# A nanobody against a HigA family antidote protein

A tryptophan near the C terminus is the most distinctive residue of this site on the target, a HigA family addiction module antidote protein from Pseudomonadota. All structures and outcomes here are computed predictions, with no experimental check.

Target: MVKTHGNEFRPDYAVAPGEVLGEELEVRGMTQQELAKRTGLSPNYIVSVVQAKSSITPETALKFERTLGMPADYWLNLESEYQQALPWDYE

Starting nanobody: QVQLQESGGGLVEAGGSLRLSCLGSGLTISNYKIGWFRQAPGKEREFVASIIVLLGSTNYADSVKGRFTISRDNAKNTVYLQMSSLKPEDTAVYYCAGKTPVIPPVWGQGTQVTVSS

Modelled complex:
Amino acid sequence: MVKTHGNEFRPDYAVAPGEVLGEELEVRGMTQQELAKRTGLSPNYIVSVVQAKSSITPETALKFERTLGMPADYWLNLESEYQQALPWDYE
Amino acid sequence: QVQLQESGGGLVEAGGSLRLSCLGSGLTISNYKIGWFRQAPGKEREFVASIIVLLGSTNYADSVKGRFTISRDNAKNTVYLQMSSLKPEDTAVYYCAGKTPVIPPVWGQGTQVTVSS
């Protein structure tokens, strides 16, 4: 389902990058705390990313690539699509 | 307080160009998705263009693709809308808005763009 205000088309179901990250950690048996240690990112930031409360930055995407082997562009494209899909309807 | 202020509106002939500015104060635009919207008299406000400032990713309404370009200048805490090949149908009050995944949109006061035929 596509829901936008005006001419902007977006799927109603945009997957937050944090959901993808959480699933990847589960598959690997890696905790958020271990990810924080391996990336050098704070545990609070990792939690906020998983909860979709913080954006994945280019720096973070590079760290995820080095740690998880998933390309930085993969993460950045997920982030871009997620943020583009967020509604403007809090008028 | 957090504010967005539009500027650069005015009267322009059809086929002309105009650049709008959206200046942030009390907020850092690189944390925001910034959008331009427009509203003509008697019509609903419509989406024009957006930019995810941190990432540089842009999106445009079909009616303005190829004619309008949204861009950013983080050092000036400003987002721009470059409008080219303007048509009378582009006449409207243009608003900028900013949001994050968790913060509801903050709207500017608007700037009038009038395109004469």

Residues are numbered sequentially along each chain, without an antibody scheme. All mutations are in the binder, and each variant is compared with the template, the best design so far.

## The CDRs against the target helix

Problem: Would I52F/G98Y disrupt binding to the target?

Solution: Yes, predicted binding weakens. In the template, CDR2 residue I52 rests against target S80, Q83 and Q84, while G98 in CDR3 grazes target W88. The variant has no reliable pose. Either new ring might crowd its surroundings, but their effects cannot be separated.

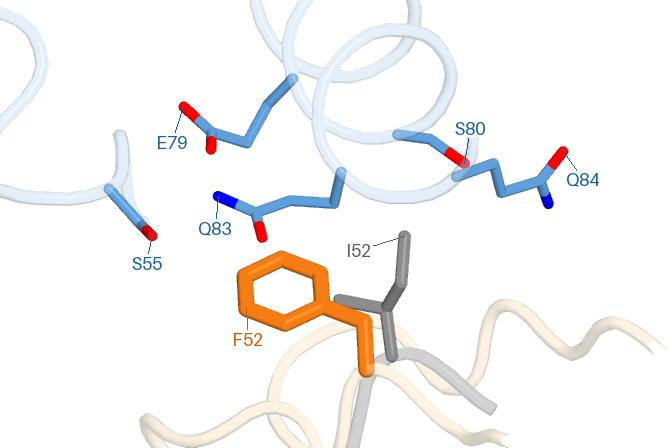
I52F, with the old side chain gray, the new one orange, and target S80, Q83, Q84 and neighbors blue. These views use one predicted model apiece and draw its polar contacts as dashes; the text counts only contacts that most of the models share.

Problem: Is K33M/P101R harmful or helpful?

Solution: Very helpful, the prediction says, and this variant becomes the template. In CDR1, K33 hydrogen-bonds to the backbone of target Q83 and L86. M33 gives up those bonds and lies against target Q83, Q84 and W88, while binder K99 gains backbone bonds to target Q83 and Q84.

In CDR3, P101 touches only target L86. R101 forms a salt bridge with target E79, hydrogen-bonds to target S55 and the A52 backbone, and lies along target K53, S54 and Y82. Elsewhere, binder S50 meets target W88, and binder S57 loses its bond to target S80. Arginine's reach and charge seem suited to this polar patch, though neither mutation can take sole credit.

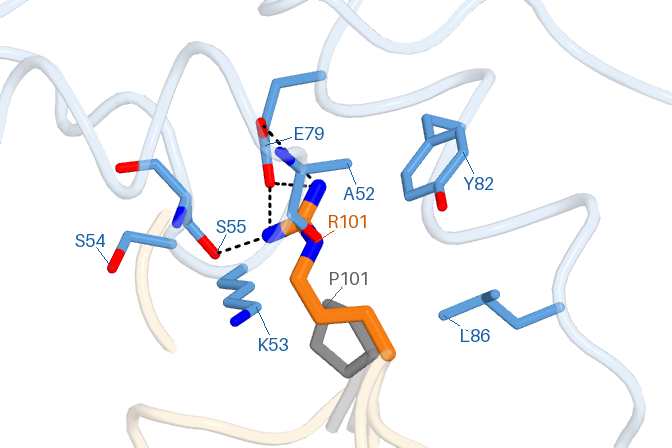
P101R among target A52, K53, S54, S55, E79, Y82 and L86.

Problem: Is M33P/P105S likely to strengthen binding?

Solution: No, it is predicted to weaken binding greatly. The template's M33 and CDR3 residue P105 both contact target W88, with P105 also meeting target D89 and Y90. The variant cannot be placed with confidence. Proline may distort CDR1, and serine may loosen CDR3.

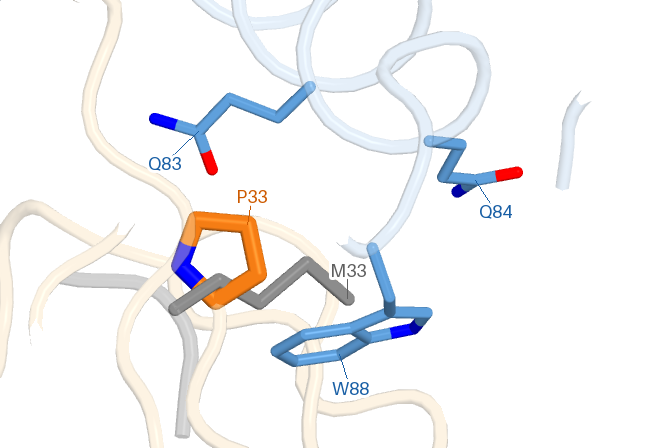
M33P beside target Q83, Q84 and W88.

## CDR3 and the target's tail

Problem: True or false: relative to the template, T100N would favor binding.

Solution: True, as modelled, so T100N is carried forward. Both threonine and asparagine at this CDR3 position only brush target L86, so the contacts do not explain the gain.

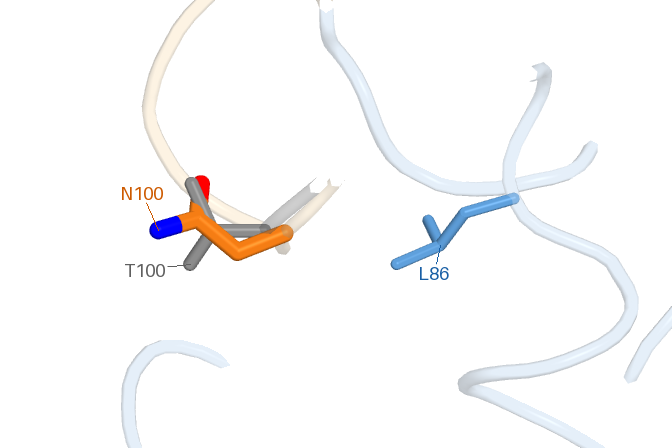
T100N near target L86.

Problem: Would K99T/P105Q disrupt binding?

Solution: Yes, predicted binding is badly disrupted. In CDR3, K99 hydrogen-bonds to the backbone of target Q83, Q84 and L86, and P105 sits against target W88, D89 and Y90. No dependable pose emerges for the variant. Threonine is probably too short to replace lysine's bonds, and losing the proline may add to the cost.

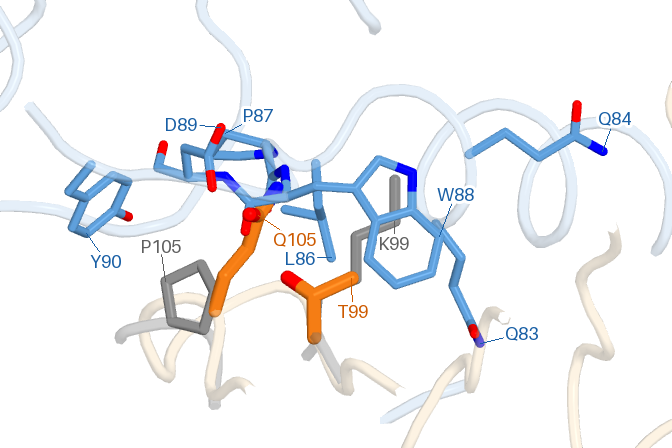
K99T/P105Q laid onto the template's pose, near target Q83, Q84 and L86 through Y90.

Problem: Is N31G/P105K harmful or helpful?

Solution: Very harmful, by the computed result. Position 31 in CDR1 has no lasting target contact before or after. K105 keeps proline's partners, target W88, D89 and Y90, and adds target P87. The contacts leave the loss unexplained, although both mutations could make their loops more flexible.

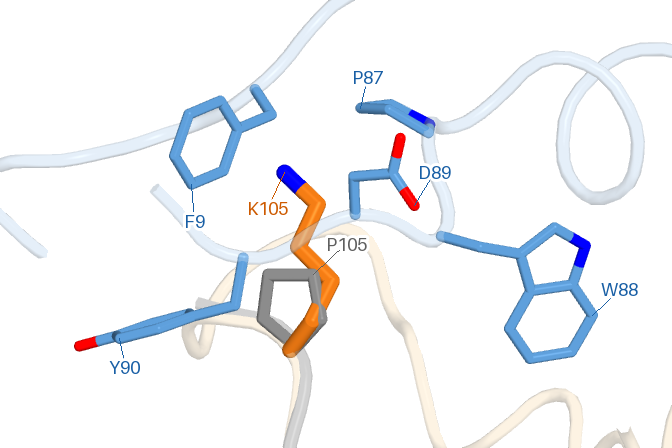
P105K with target F9 and P87 through Y90.

Problem: Is I34F/P105K likely to strengthen binding?

Solution: No, weaker binding is expected. Position 34 in CDR1 only skims target W88 with either side chain. K105 retains target D89 and Y90 but loses proline's contact with W88, which may contribute to the decline.

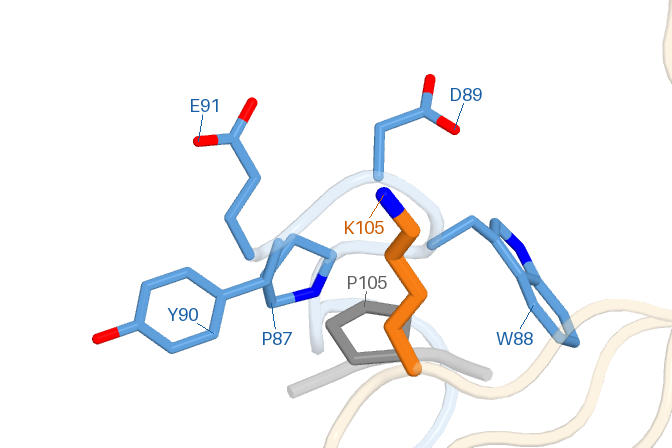
P105K beside target P87 through E91.

Problem: True or false: I103R/P105K would favor binding over the template.

Solution: False; it is predicted to disfavor binding. In CDR3, I103 grazes target F9, whereas R103 finds no steady partner. K105 meets only target P87. Binder P104 also loses target Y90, and binder W107 loses its packing and backbone hydrogen bond with target W88, suggesting a looser hold on the tail.

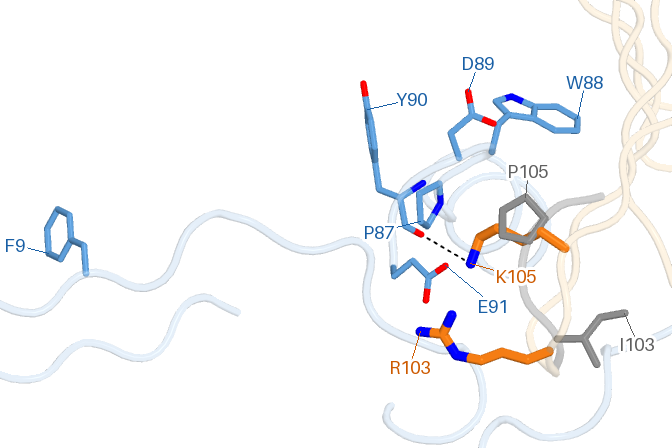
I103R/P105K with target F9 and P87 through E91.

## CDR2 and neighboring positions

Problem: Would L54I/I103R disrupt binding?

Solution: No, it enhances predicted binding, and both mutations enter the template. In CDR2, I54 touches target T57 just as leucine does, while R103 gives up a faint contact with target F9. Binder K99 gains contact with target P87, and binder V102 with target K53. The benefit may come from CDR3 settling differently, but which mutation causes it is unknown.

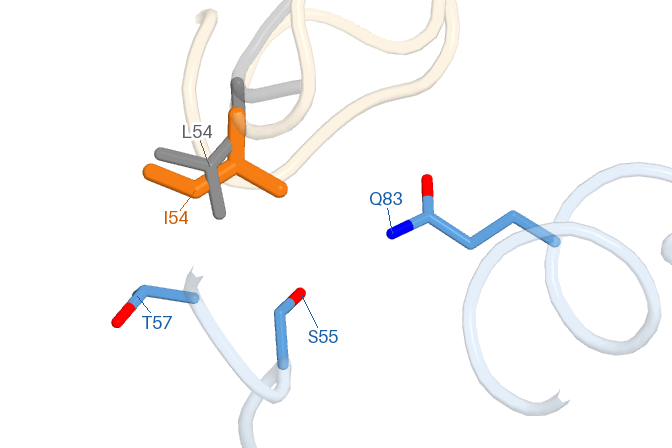
L54I near target S55, T57 and Q83.

Problem: Is G35T/S50F harmful or helpful?

Solution: Severely harmful, as modelled. G35 in CDR1 lies at the fringe of target W88, and S50 in CDR2 sits directly against it. The variant yields no trustworthy pose. Both mutations add bulk, plausibly filling space that the tryptophan needs.

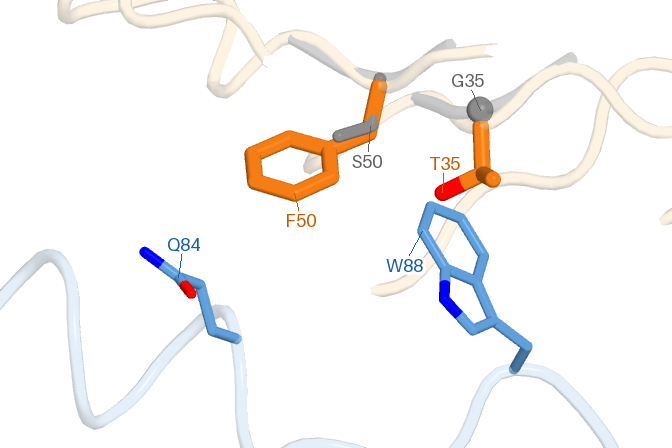
G35T/S50F laid onto the template's pose, with target Q84 and W88.

## CDR3 between the target's loop and tail

Problem: Is K99L/R101H likely to strengthen binding?

Solution: No, far weaker binding is predicted. The template's K99 bonds to the target backbone, and its R101 pairs with target E79. The variant's pose is uncertain, but leucine's side chain cannot donate hydrogen bonds, and histidine is shorter than arginine and mostly neutral, so both polar anchors probably suffer.

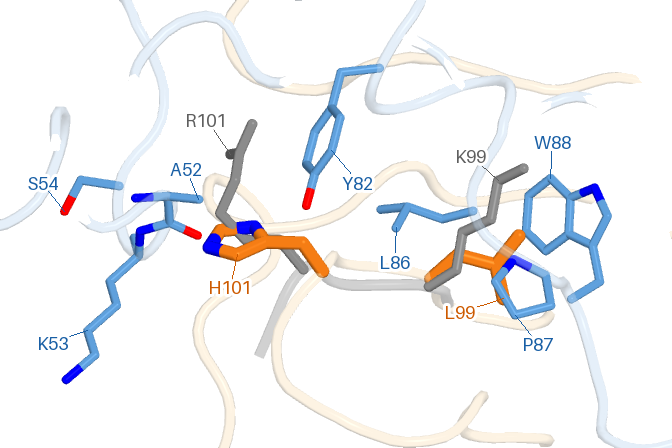
K99L/R101H laid onto the template's pose, near target A52, K53, S54, Y82 and W88.

Problem: True or false: on the template that now carries L54I/I103R, N31G/P105K would favor binding.

Solution: False; predicted binding again falls sharply. Position 31 still has no steady target contact. K105 touches target P87 and W88 but drops proline's contacts with D89 and Y90, and binder K99 no longer packs against target Q84 and P87. The disturbance seems to spread along CDR3.

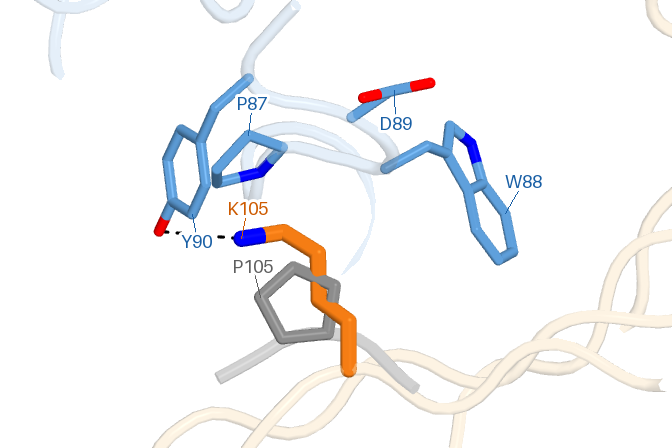
P105K with target P87, W88, D89 and Y90.

Problem: Would P105K alone disrupt binding?

Solution: Yes, computed binding weakens. Lysine trades proline's contacts with target W88, D89 and Y90 for target P87, which binder K99 stops touching. Proline's compact, rigid ring probably shapes CDR3 to fit the tail. The loss is smaller than with N31G/P105K, implying that N31G carries its own cost in that pair.

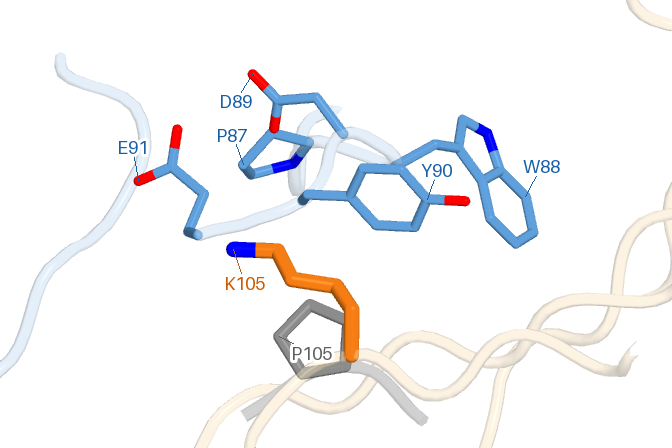
P105K alongside target P87 through E91.

Problem: Is I34F/V102P harmful or helpful?

Solution: Very harmful, according to the prediction. Position 34 stays marginal to target W88, while V102's contact with target K53 fades with proline. Binder R101 gains target L86, but binder S50, L55 and K99 lose packing against target W88, E79 and Q84, respectively. A constrained CDR3 or a bulkier CDR1 could each unsettle the fit.

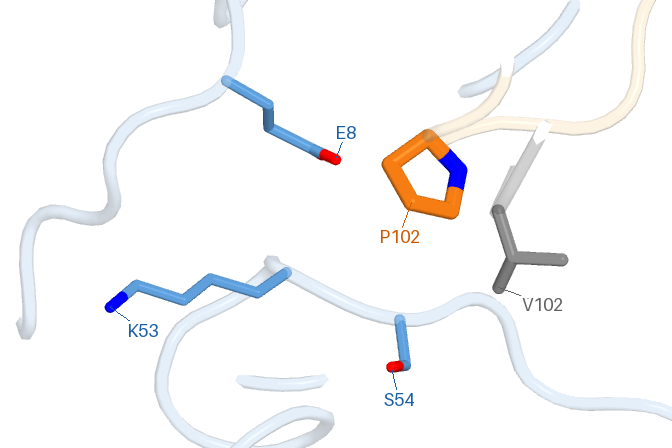
V102P near target E8, K53 and S54, with the old binder laid onto the new pose.

## CDR1 and CDR3 around the helix end

Problem: Is M33K/K99G likely to strengthen binding?

Solution: No, binding is expected to be much weaker. K33 takes over K99's bonds to the backbone of target Q83, Q84 and L86, but lacks methionine's packing against Q83 and Q84. G99 hardly reaches target P87 and W88, the pose shifts, and binder R101 picks up target L86. The bonds alone seem insufficient without the packing that M33 and K99 supply together.

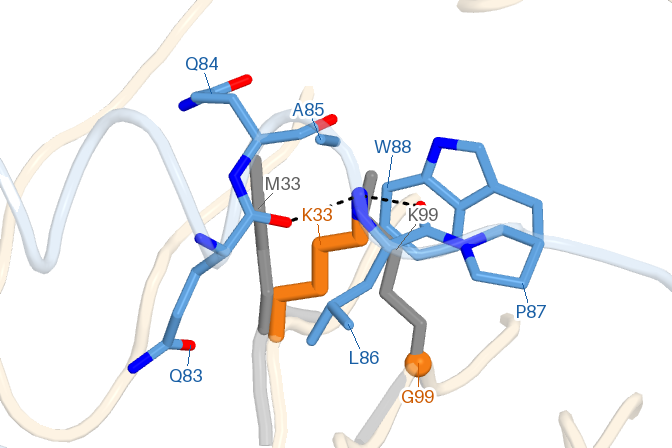
M33K/K99G beside target Q83 through W88.

Problem: True or false: relative to the template, Y32W would favor binding.

Solution: False; predicted binding is about the same, and the template keeps Y32. Either aromatic ring at this CDR1 position only grazes target Q83, so the larger one appears to add little.

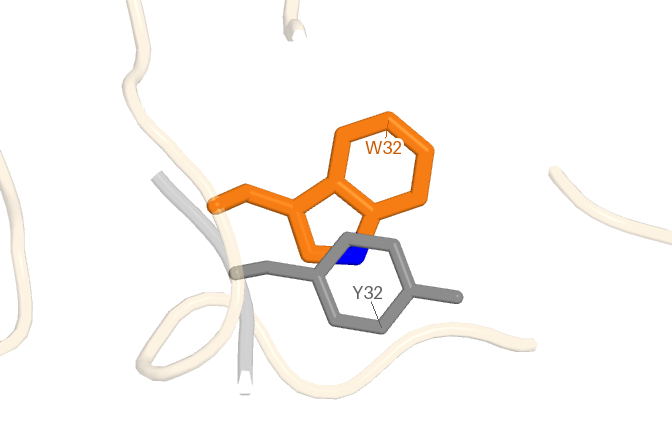
Y32W, with no target residue close enough to be drawn.

Problem: Would Y32R/R101M disrupt binding?

Solution: Yes, a large loss is predicted. R32, like tyrosine, just brushes target Q83. M101 lies against target A52, S54, S55 and Y82 but lacks arginine's hydrogen bonds and its salt bridge to target E79. Binder M33 also loses packing with target Q83, and binder K99 with target Q84 and P87. The missing polar bonds are a likely cause, though Y32R may contribute.

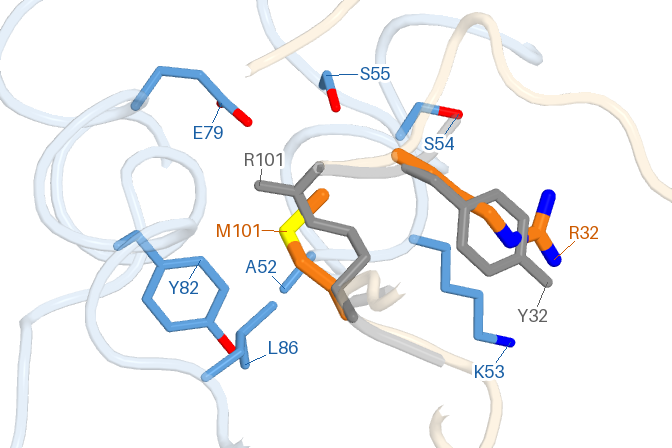
Y32R/R101M with target A52 through S55, E79, Y82 and L86.

## The whole interface

The best design carries K33M/L54I/T100N/P101R/I103R. It is predicted to bind far better than the starting nanobody, with moderate confidence in the modelled interface.

Final nanobody: QVQLQESGGGLVEAGGSLRLSCLGSGLTISNYMIGWFRQAPGKEREFVASIIVILGSTNYADSVKGRFTISRDNAKNTVYLQMSSLKPEDTAVYYCAGKNRVRPPVWGQGTQVTVSS

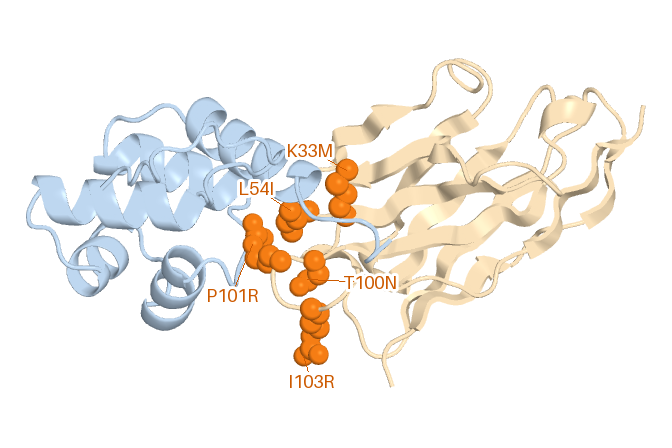
The final complex, with the target pale blue, the binder pale orange and side chains that differ from the start as orange spheres.

The predictions favor a binder that surrounds target W88 without crowding it. Binder M33, F37, S50, A97, K99, P105 and W107 line that space, while framework R45 forms salt bridges with target D89 and E91. In CDR2, aliphatic I52, I54 and L55 cover target T57, P58 and the helix around S80.

In CDR3, they favor long, positive hydrogen-bond donors: lysine at 99 for the target backbone at the helix end, paired with methionine at 33, and arginine at 101 for target E79, S55 and A52. Proline is preferred at 105 against the tail, and asparagine at 100 helps for unclear reasons.

The predictions argue against lysine at 105. With less certainty, because the mutations come in pairs, they also disfavor added bulk at binder positions 34, 35, 50, 52 and 98, proline at 33 or 102, glycine at 31, and uncharged replacements for K99 or R101.